The surface this binder covers is mostly β-strand, with a short loop alongside, and it mixes hydrophobic side chains with acidic and small polar ones. It belongs to an acylphosphatase from Roseibacillus. The binder is a nanobody, a single antibody domain whose framework carries three variable loops, CDR1, CDR2 and CDR3.

Target sequence: MIARQTIFEGRVQGVGFRYSCKELAKGYDLTGSVENLPDGTVRLILQGEAHEIDEYLQDLSEESALAHHIKGSLTTPVEVDENRIGFLILK

Starting nanobody: EVQLVESGGGLVQAGGSLRLSCAASGFSISNSFAYWYRQAPGKEREWVAAIFLSGSTTYADSVKGRFTISRDNSKNTVYLQMNSLKPEDTAVYYCNVIVKIARFLSEDYWGQGTQVTVSS

Residues are numbered sequentially along each chain, not by an antibody scheme. All structures and outcomes here are computed rather than measured, and real binding may differ. Each candidate is made from, and compared with, the best design so far, called the template. Mutations are always in the nanobody.

The first candidate is S106A in CDR3, where the serine hydrogen bonds to the backbone of target T75 through both its own backbone and its hydroxyl. With this mutation, the predicted verdict for binding is improvement. Alanine keeps the backbone bond and settles against target L74, suggesting that a small nonpolar group suits this spot better than a hydroxyl. S106A joins the template.

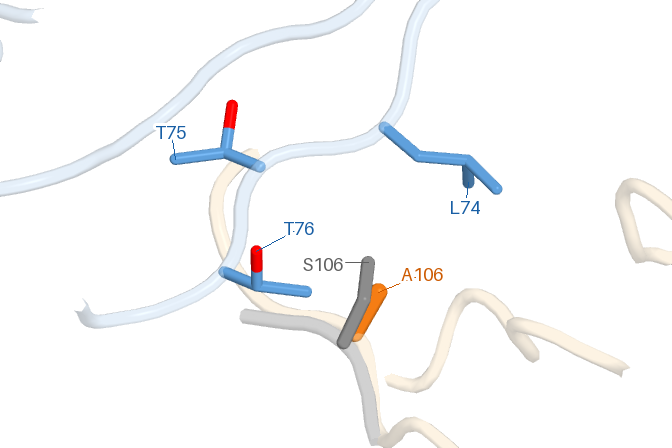
S106A is shown with the old side chain in gray, the new one in orange, and target L74, T75 and T76 in blue. Throughout, dashed lines are the polar contacts of just the one model drawn; the text goes by what most predictions agree on, which may be fewer bonds.

K100Y replaces a CDR3 lysine that lies against target L74 and hydrogen bonds to the backbone of target S73. The variant is predicted to be a far worse binder than the template. It cannot be placed on the target with confidence, so there are no new contacts to read. Perhaps a rigid ring does not fit where a slender, flexible chain does.

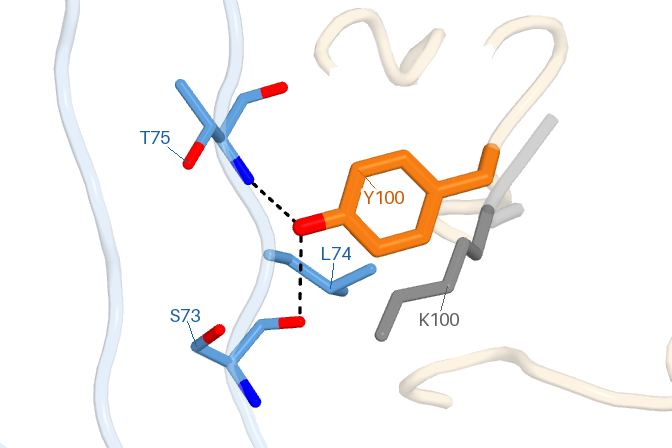
K100Y is shown with target S73, L74 and T75.

S54D/K100M changes the same lysine along with a CDR2 serine, which touches target K71 and hydrogen bonds to target E9 through both backbone and side chain. The pair is predicted to weaken binding greatly, and no reliable complex emerges. An aspartate beside E9 could be repelled by its like charge, but the two mutations cannot be judged separately.

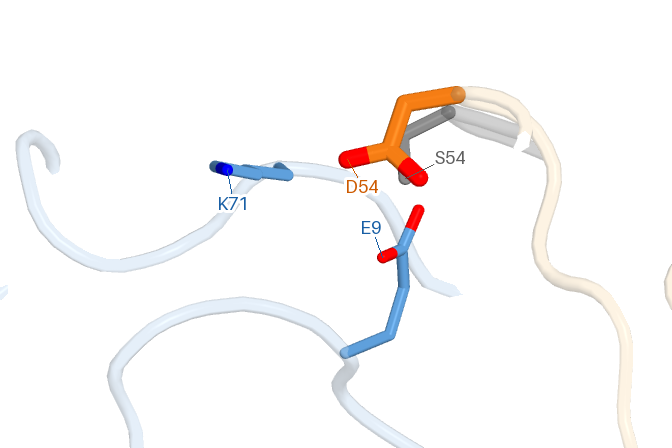
S54D, overlaid on the template's pose, is shown with target E9 and K71.

S54G removes that serine's side chain, including the hydroxyl that meets target E9. The expected verdict is severe impairment. Glycine holds no lasting contact, while binder F52 loses its packing with target D39 and binder K100 its bond to target S73. The serine probably both anchors and shapes CDR2, so its loss is felt farther away.

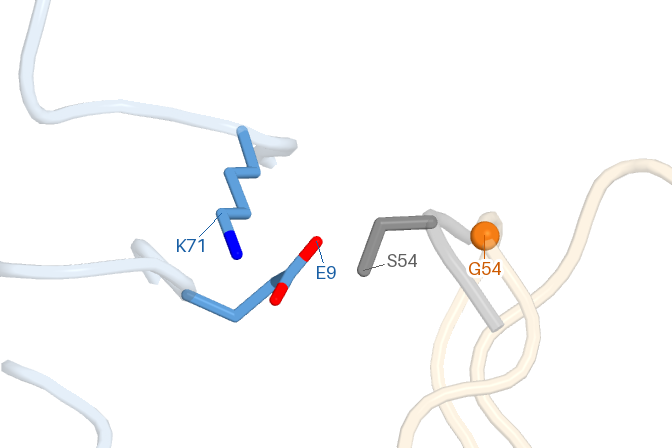
S54G is shown with target E9 and K71.

F104T shrinks a CDR3 phenylalanine that rests on target L57. This candidate is modelled as a better binder than the template. Threonine only grazes target T75, and both the bond from binder K100 to target S73 and a salt bridge from binder R103 to target E62 disappear. The contacts do not explain the gain, though they suggest that those polar links are dispensable. F104T is carried forward with S106A.

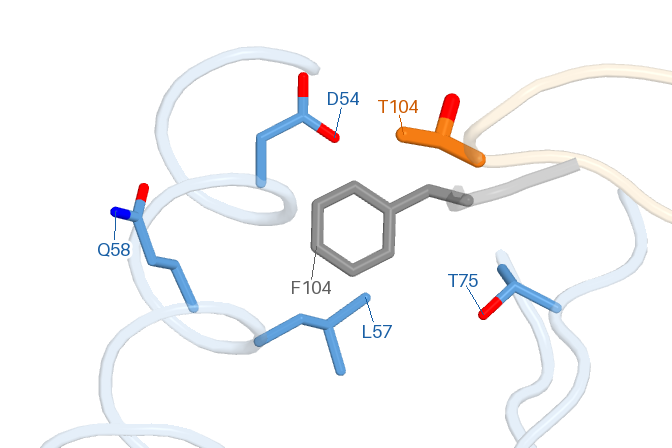
F104T is shown with target D54, L57, Q58 and T75.

A106W puts tryptophan in place of the alanine that touches target L74 and shares a backbone hydrogen bond with target T75. It is predicted to weaken binding sharply, and the nanobody finds no convincing position. Backbones must come close to hydrogen bond, which likely leaves little room for so large a ring system.

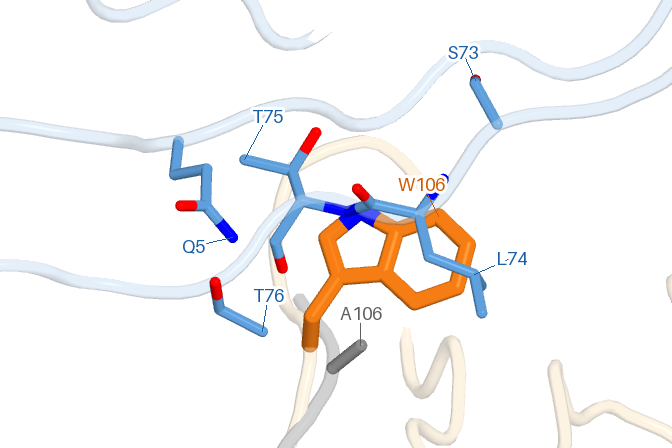
A106W, overlaid on the template's pose, is shown with target Q5, S73, L74, T75 and T76.

S54N offers a neutral amide in place of the hydroxyl that bonds to target E9. The computed verdict is a large impairment, with no trustworthy arrangement of the complex. Asparagine can also donate hydrogen bonds, so polarity alone seems insufficient. Serine's short reach and geometry may be what count.

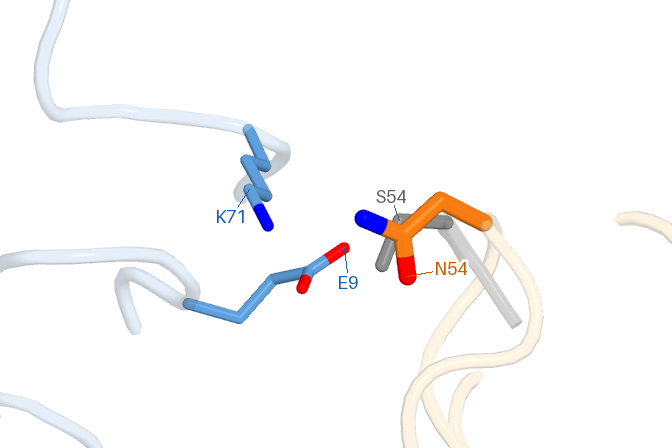
S54N, overlaid on the template's pose, is shown with target E9 and K71.

T58S/V99A trims two side chains. The CDR2 threonine sits against target D39 and hydrogen bonds to its backbone, while the CDR3 valine has no persistent target contact. The variant is predicted to bind better than the template. Serine keeps both interactions with D39, alanine still has no steady partner, and binder L53 regains a contact with target G72 seen in the starting design. Smaller residues may let the loops settle, but neither mutation can be credited alone. Both enter the template.

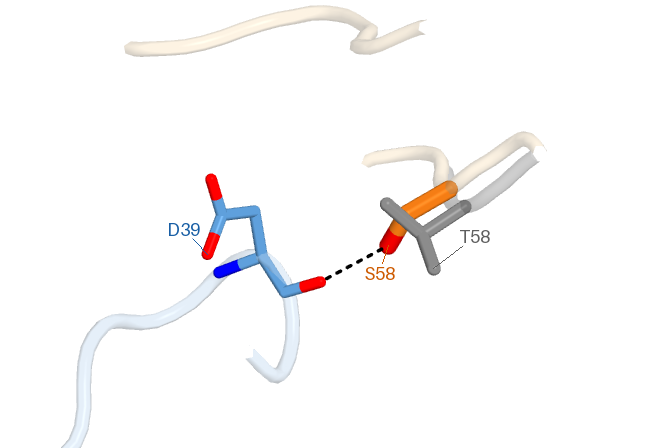
T58S is shown with target D39.

F33Y adds a hydroxyl to the CDR1 ring that nestles among target I7, E9, S73 and L74. The mutation is computed to weaken binding. Tyrosine keeps all that packing and adds hydrogen bonds to the backbone of target I7, G72 and S73, so the contacts alone would mislead. One possibility is that stripping water from the hydroxyl costs more than the new bonds repay.

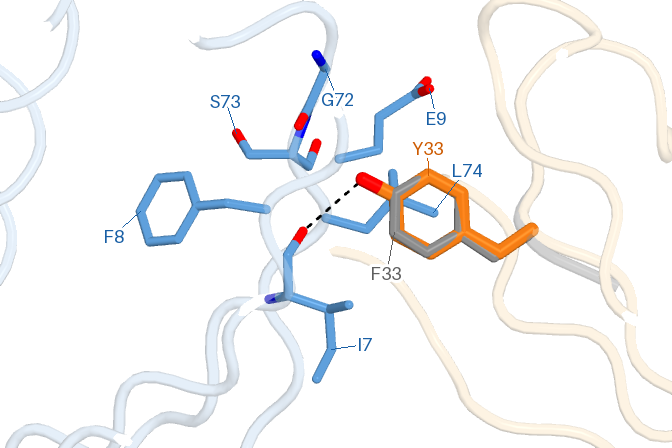
F33Y is shown with target I7, F8, E9, G72, S73 and L74.

Y35R changes a CDR1 tyrosine that only brushes target I7 and D39. If arginine goes in, the predicted result is a heavy loss of binding. It forms a salt bridge with D39, but binder F33 leaves target E9, S73 and L74 and meets target T41, while binder L53 picks up target E9. The new charge pair appears to pull the interface out of register.

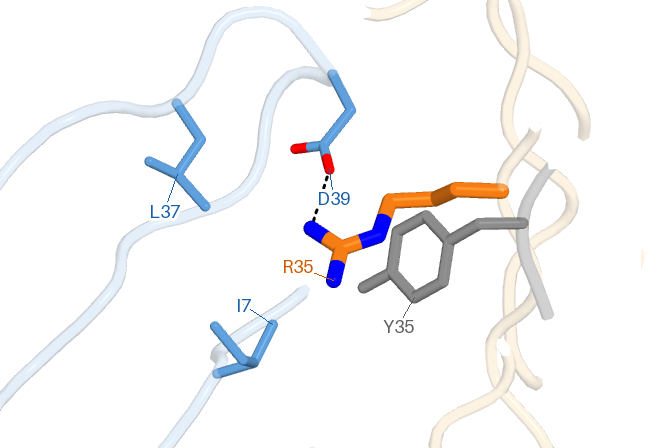
Y35R is shown with target I7, L37 and D39.

F33E exchanges the ring lying across target I7, E9, S73 and L74 for an acid. This candidate is expected to be a much poorer binder than the template, and its placement is uncertain. Glutamate would give up a broad nonpolar surface and bring negative charge near target E9, either of which could account for the result.

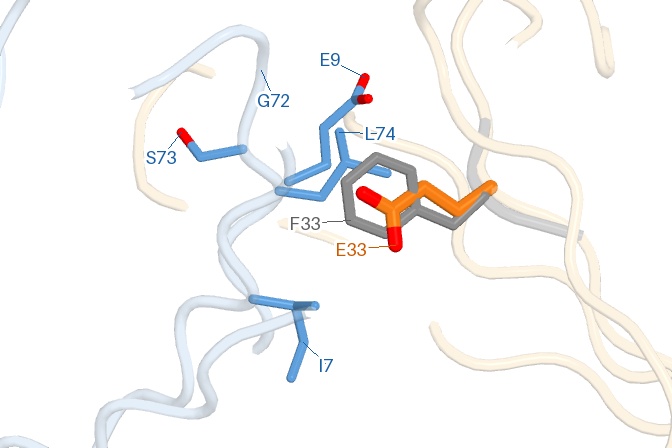
F33E, overlaid on the template's pose, is shown with target I7, E9, G72, S73 and L74.

L53N/S56A alters two CDR2 residues, a leucine that covers target G72 and L74 and a serine that just reaches target E9. Together the mutations are predicted to weaken binding. Asparagine merely skims target E9, K71 and G72, and alanine makes no stable contact. Lost hydrophobic packing is a plausible cause, although S56A may contribute.

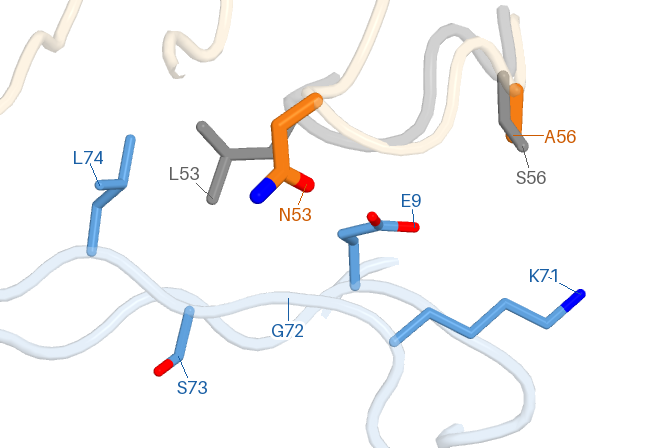
L53N/S56A is shown with target E9, K71, G72, S73 and L74.

F33Y/Y35L changes both the phenylalanine on target I7, E9, S73 and L74 and the tyrosine lightly touching target I7 and D39. The modelled verdict is strong impairment. The new Y33 keeps I7 and L74 but trades E9 and S73 for packing and a hydrogen bond with D39. The new L35 hardly reaches D39, and binder L105 comes off target P77. Since F33Y alone does less harm, Y35 may help hold its neighbor in place.

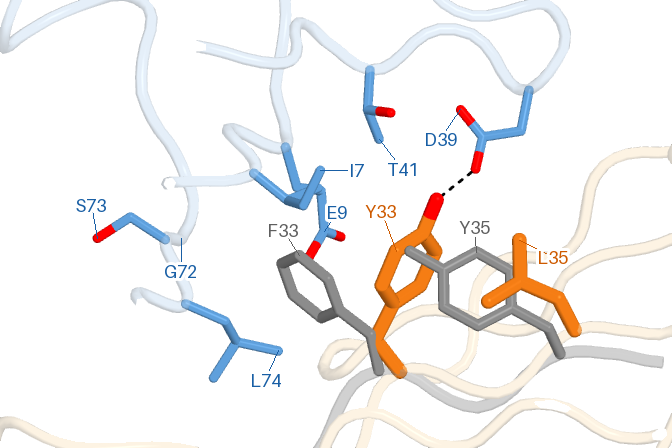
F33Y/Y35L is shown with target I7, E9, D39, T41, G72, S73 and L74.

F52Y adds a hydroxyl to the CDR2 ring that contacts target E9, D39 and T41. The variant is predicted to be about as good a binder as the template. Tyrosine stays against E9 and T41 and now hydrogen bonds to the side chain and backbone of D39. Exchanging packing for polar bonds seems to be an even trade here, and the template keeps phenylalanine.

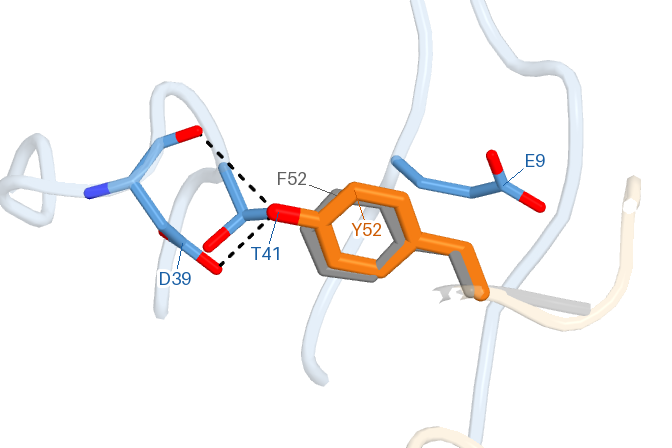
F52Y is shown with target E9, D39 and T41.

S54K places a positive charge where serine hydrogen bonds to the acidic target E9. It is predicted to weaken binding. Lysine forms no salt bridge with E9 and only glances off target K71, while binder S58 loses its packing against target D39. The long chain probably cannot reproduce serine's close fit, however suitable its charge looks.

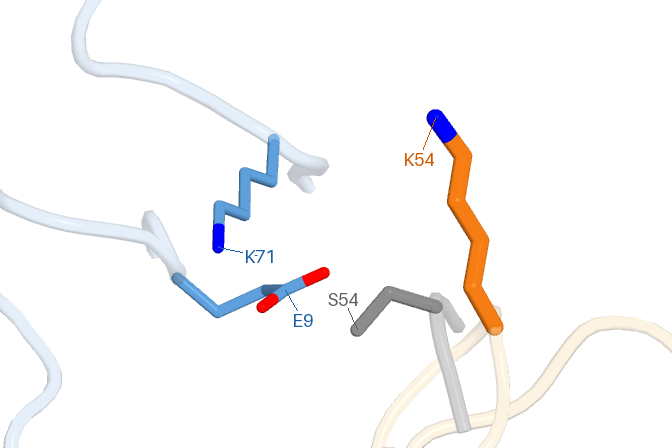
S54K is shown with target E9 and K71.

A106F enlarges the alanine that sits on target L74 and pairs its backbone with target T75. The computed verdict is a steep drop in binding. The ring spreads over target L74, T75 and T76, but the backbone bond is gone. Binder K100 also leaves target L74 and binder L105 leaves target P77, although binder Y35 gains a hydrogen bond to target D39. As with tryptophan, bulk seems to pry CDR3 away from the strand.

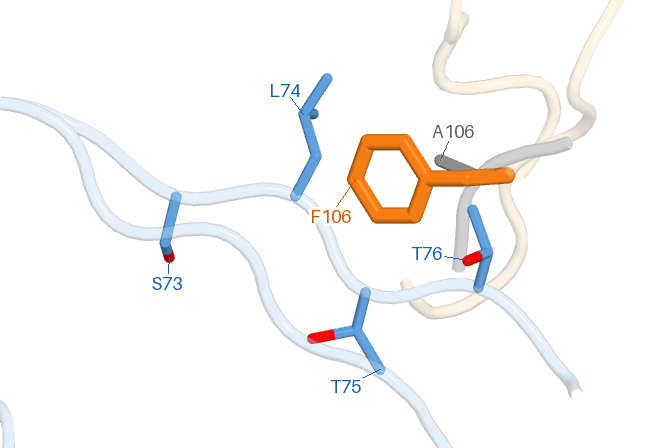
A106F is shown with target S73, L74, T75 and T76.

Y35L/L53F replaces the tyrosine at the fringe of target I7 and D39 and the leucine lying over target G72 and L74. This candidate is predicted to bind far worse than the template. No dependable complex is found, so contacts offer no explanation. Y35L also appears in another poor candidate, but neither mutation is tested alone.

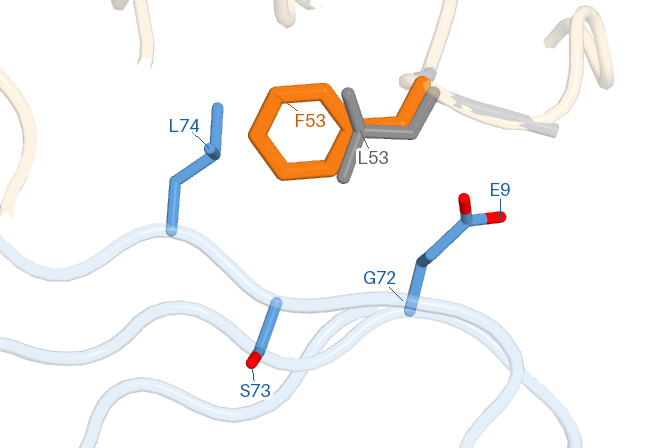
L53F, overlaid on the template's pose, is shown with target E9, G72, S73 and L74.

The best design overall carries T58S/V99A/F104T/S106A. It is predicted to bind far better than the starting nanobody, and its interface is modelled with confidence.

Final nanobody: EVQLVESGGGLVQAGGSLRLSCAASGFSISNSFAYWYRQAPGKEREWVAAIFLSGSTSYADSVKGRFTISRDNSKNTVYLQMNSLKPEDTAVYYCNVIAKIARTLAEDYWGQGTQVTVSS

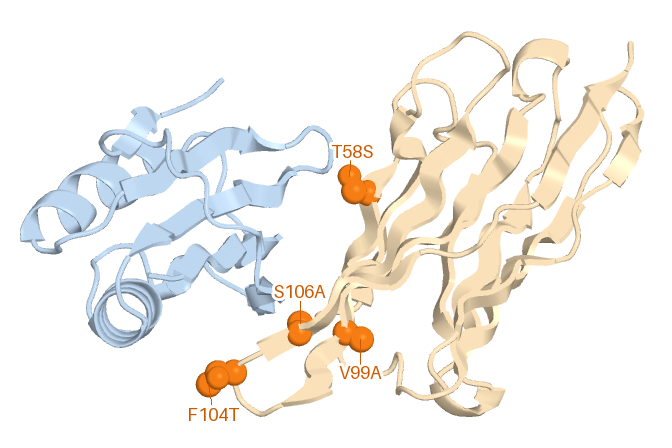
The whole final complex is shown with the target in pale blue, the nanobody in pale orange, and the side chains that differ from the start as orange spheres.

For this target, the predictions favor nonpolar cover over the strands. Binder F33 spans target I7, E9, S73 and L74, and does better as phenylalanine than as tyrosine or glutamate. Binder L53, I98, K100 and A106 also gather around target L74, while binder L105 lies along target T76 and P77. At the target's loop, framework W47 rests on P38 and D39, although it is never varied, and neither are I98 and L105. Nearby, binder position 52 accepts either phenylalanine or tyrosine.

The favored polar anchors come from small binder residues: serine at 54 for target E9, a small hydroxyl side chain at 58 for the backbone of target D39, and alanine at 106, whose backbone pairs with target T75. Position 104 does better with threonine than with phenylalanine, and Y35 is best left in place despite its light contact.

The predictions argue against replacing binder S54, putting aromatic bulk at 100 or 106, or bringing an acid to 33 or arginine to 35. An added hydrogen bond or salt bridge is no assurance of a predicted gain on this surface, especially when it disturbs the packing around target L74.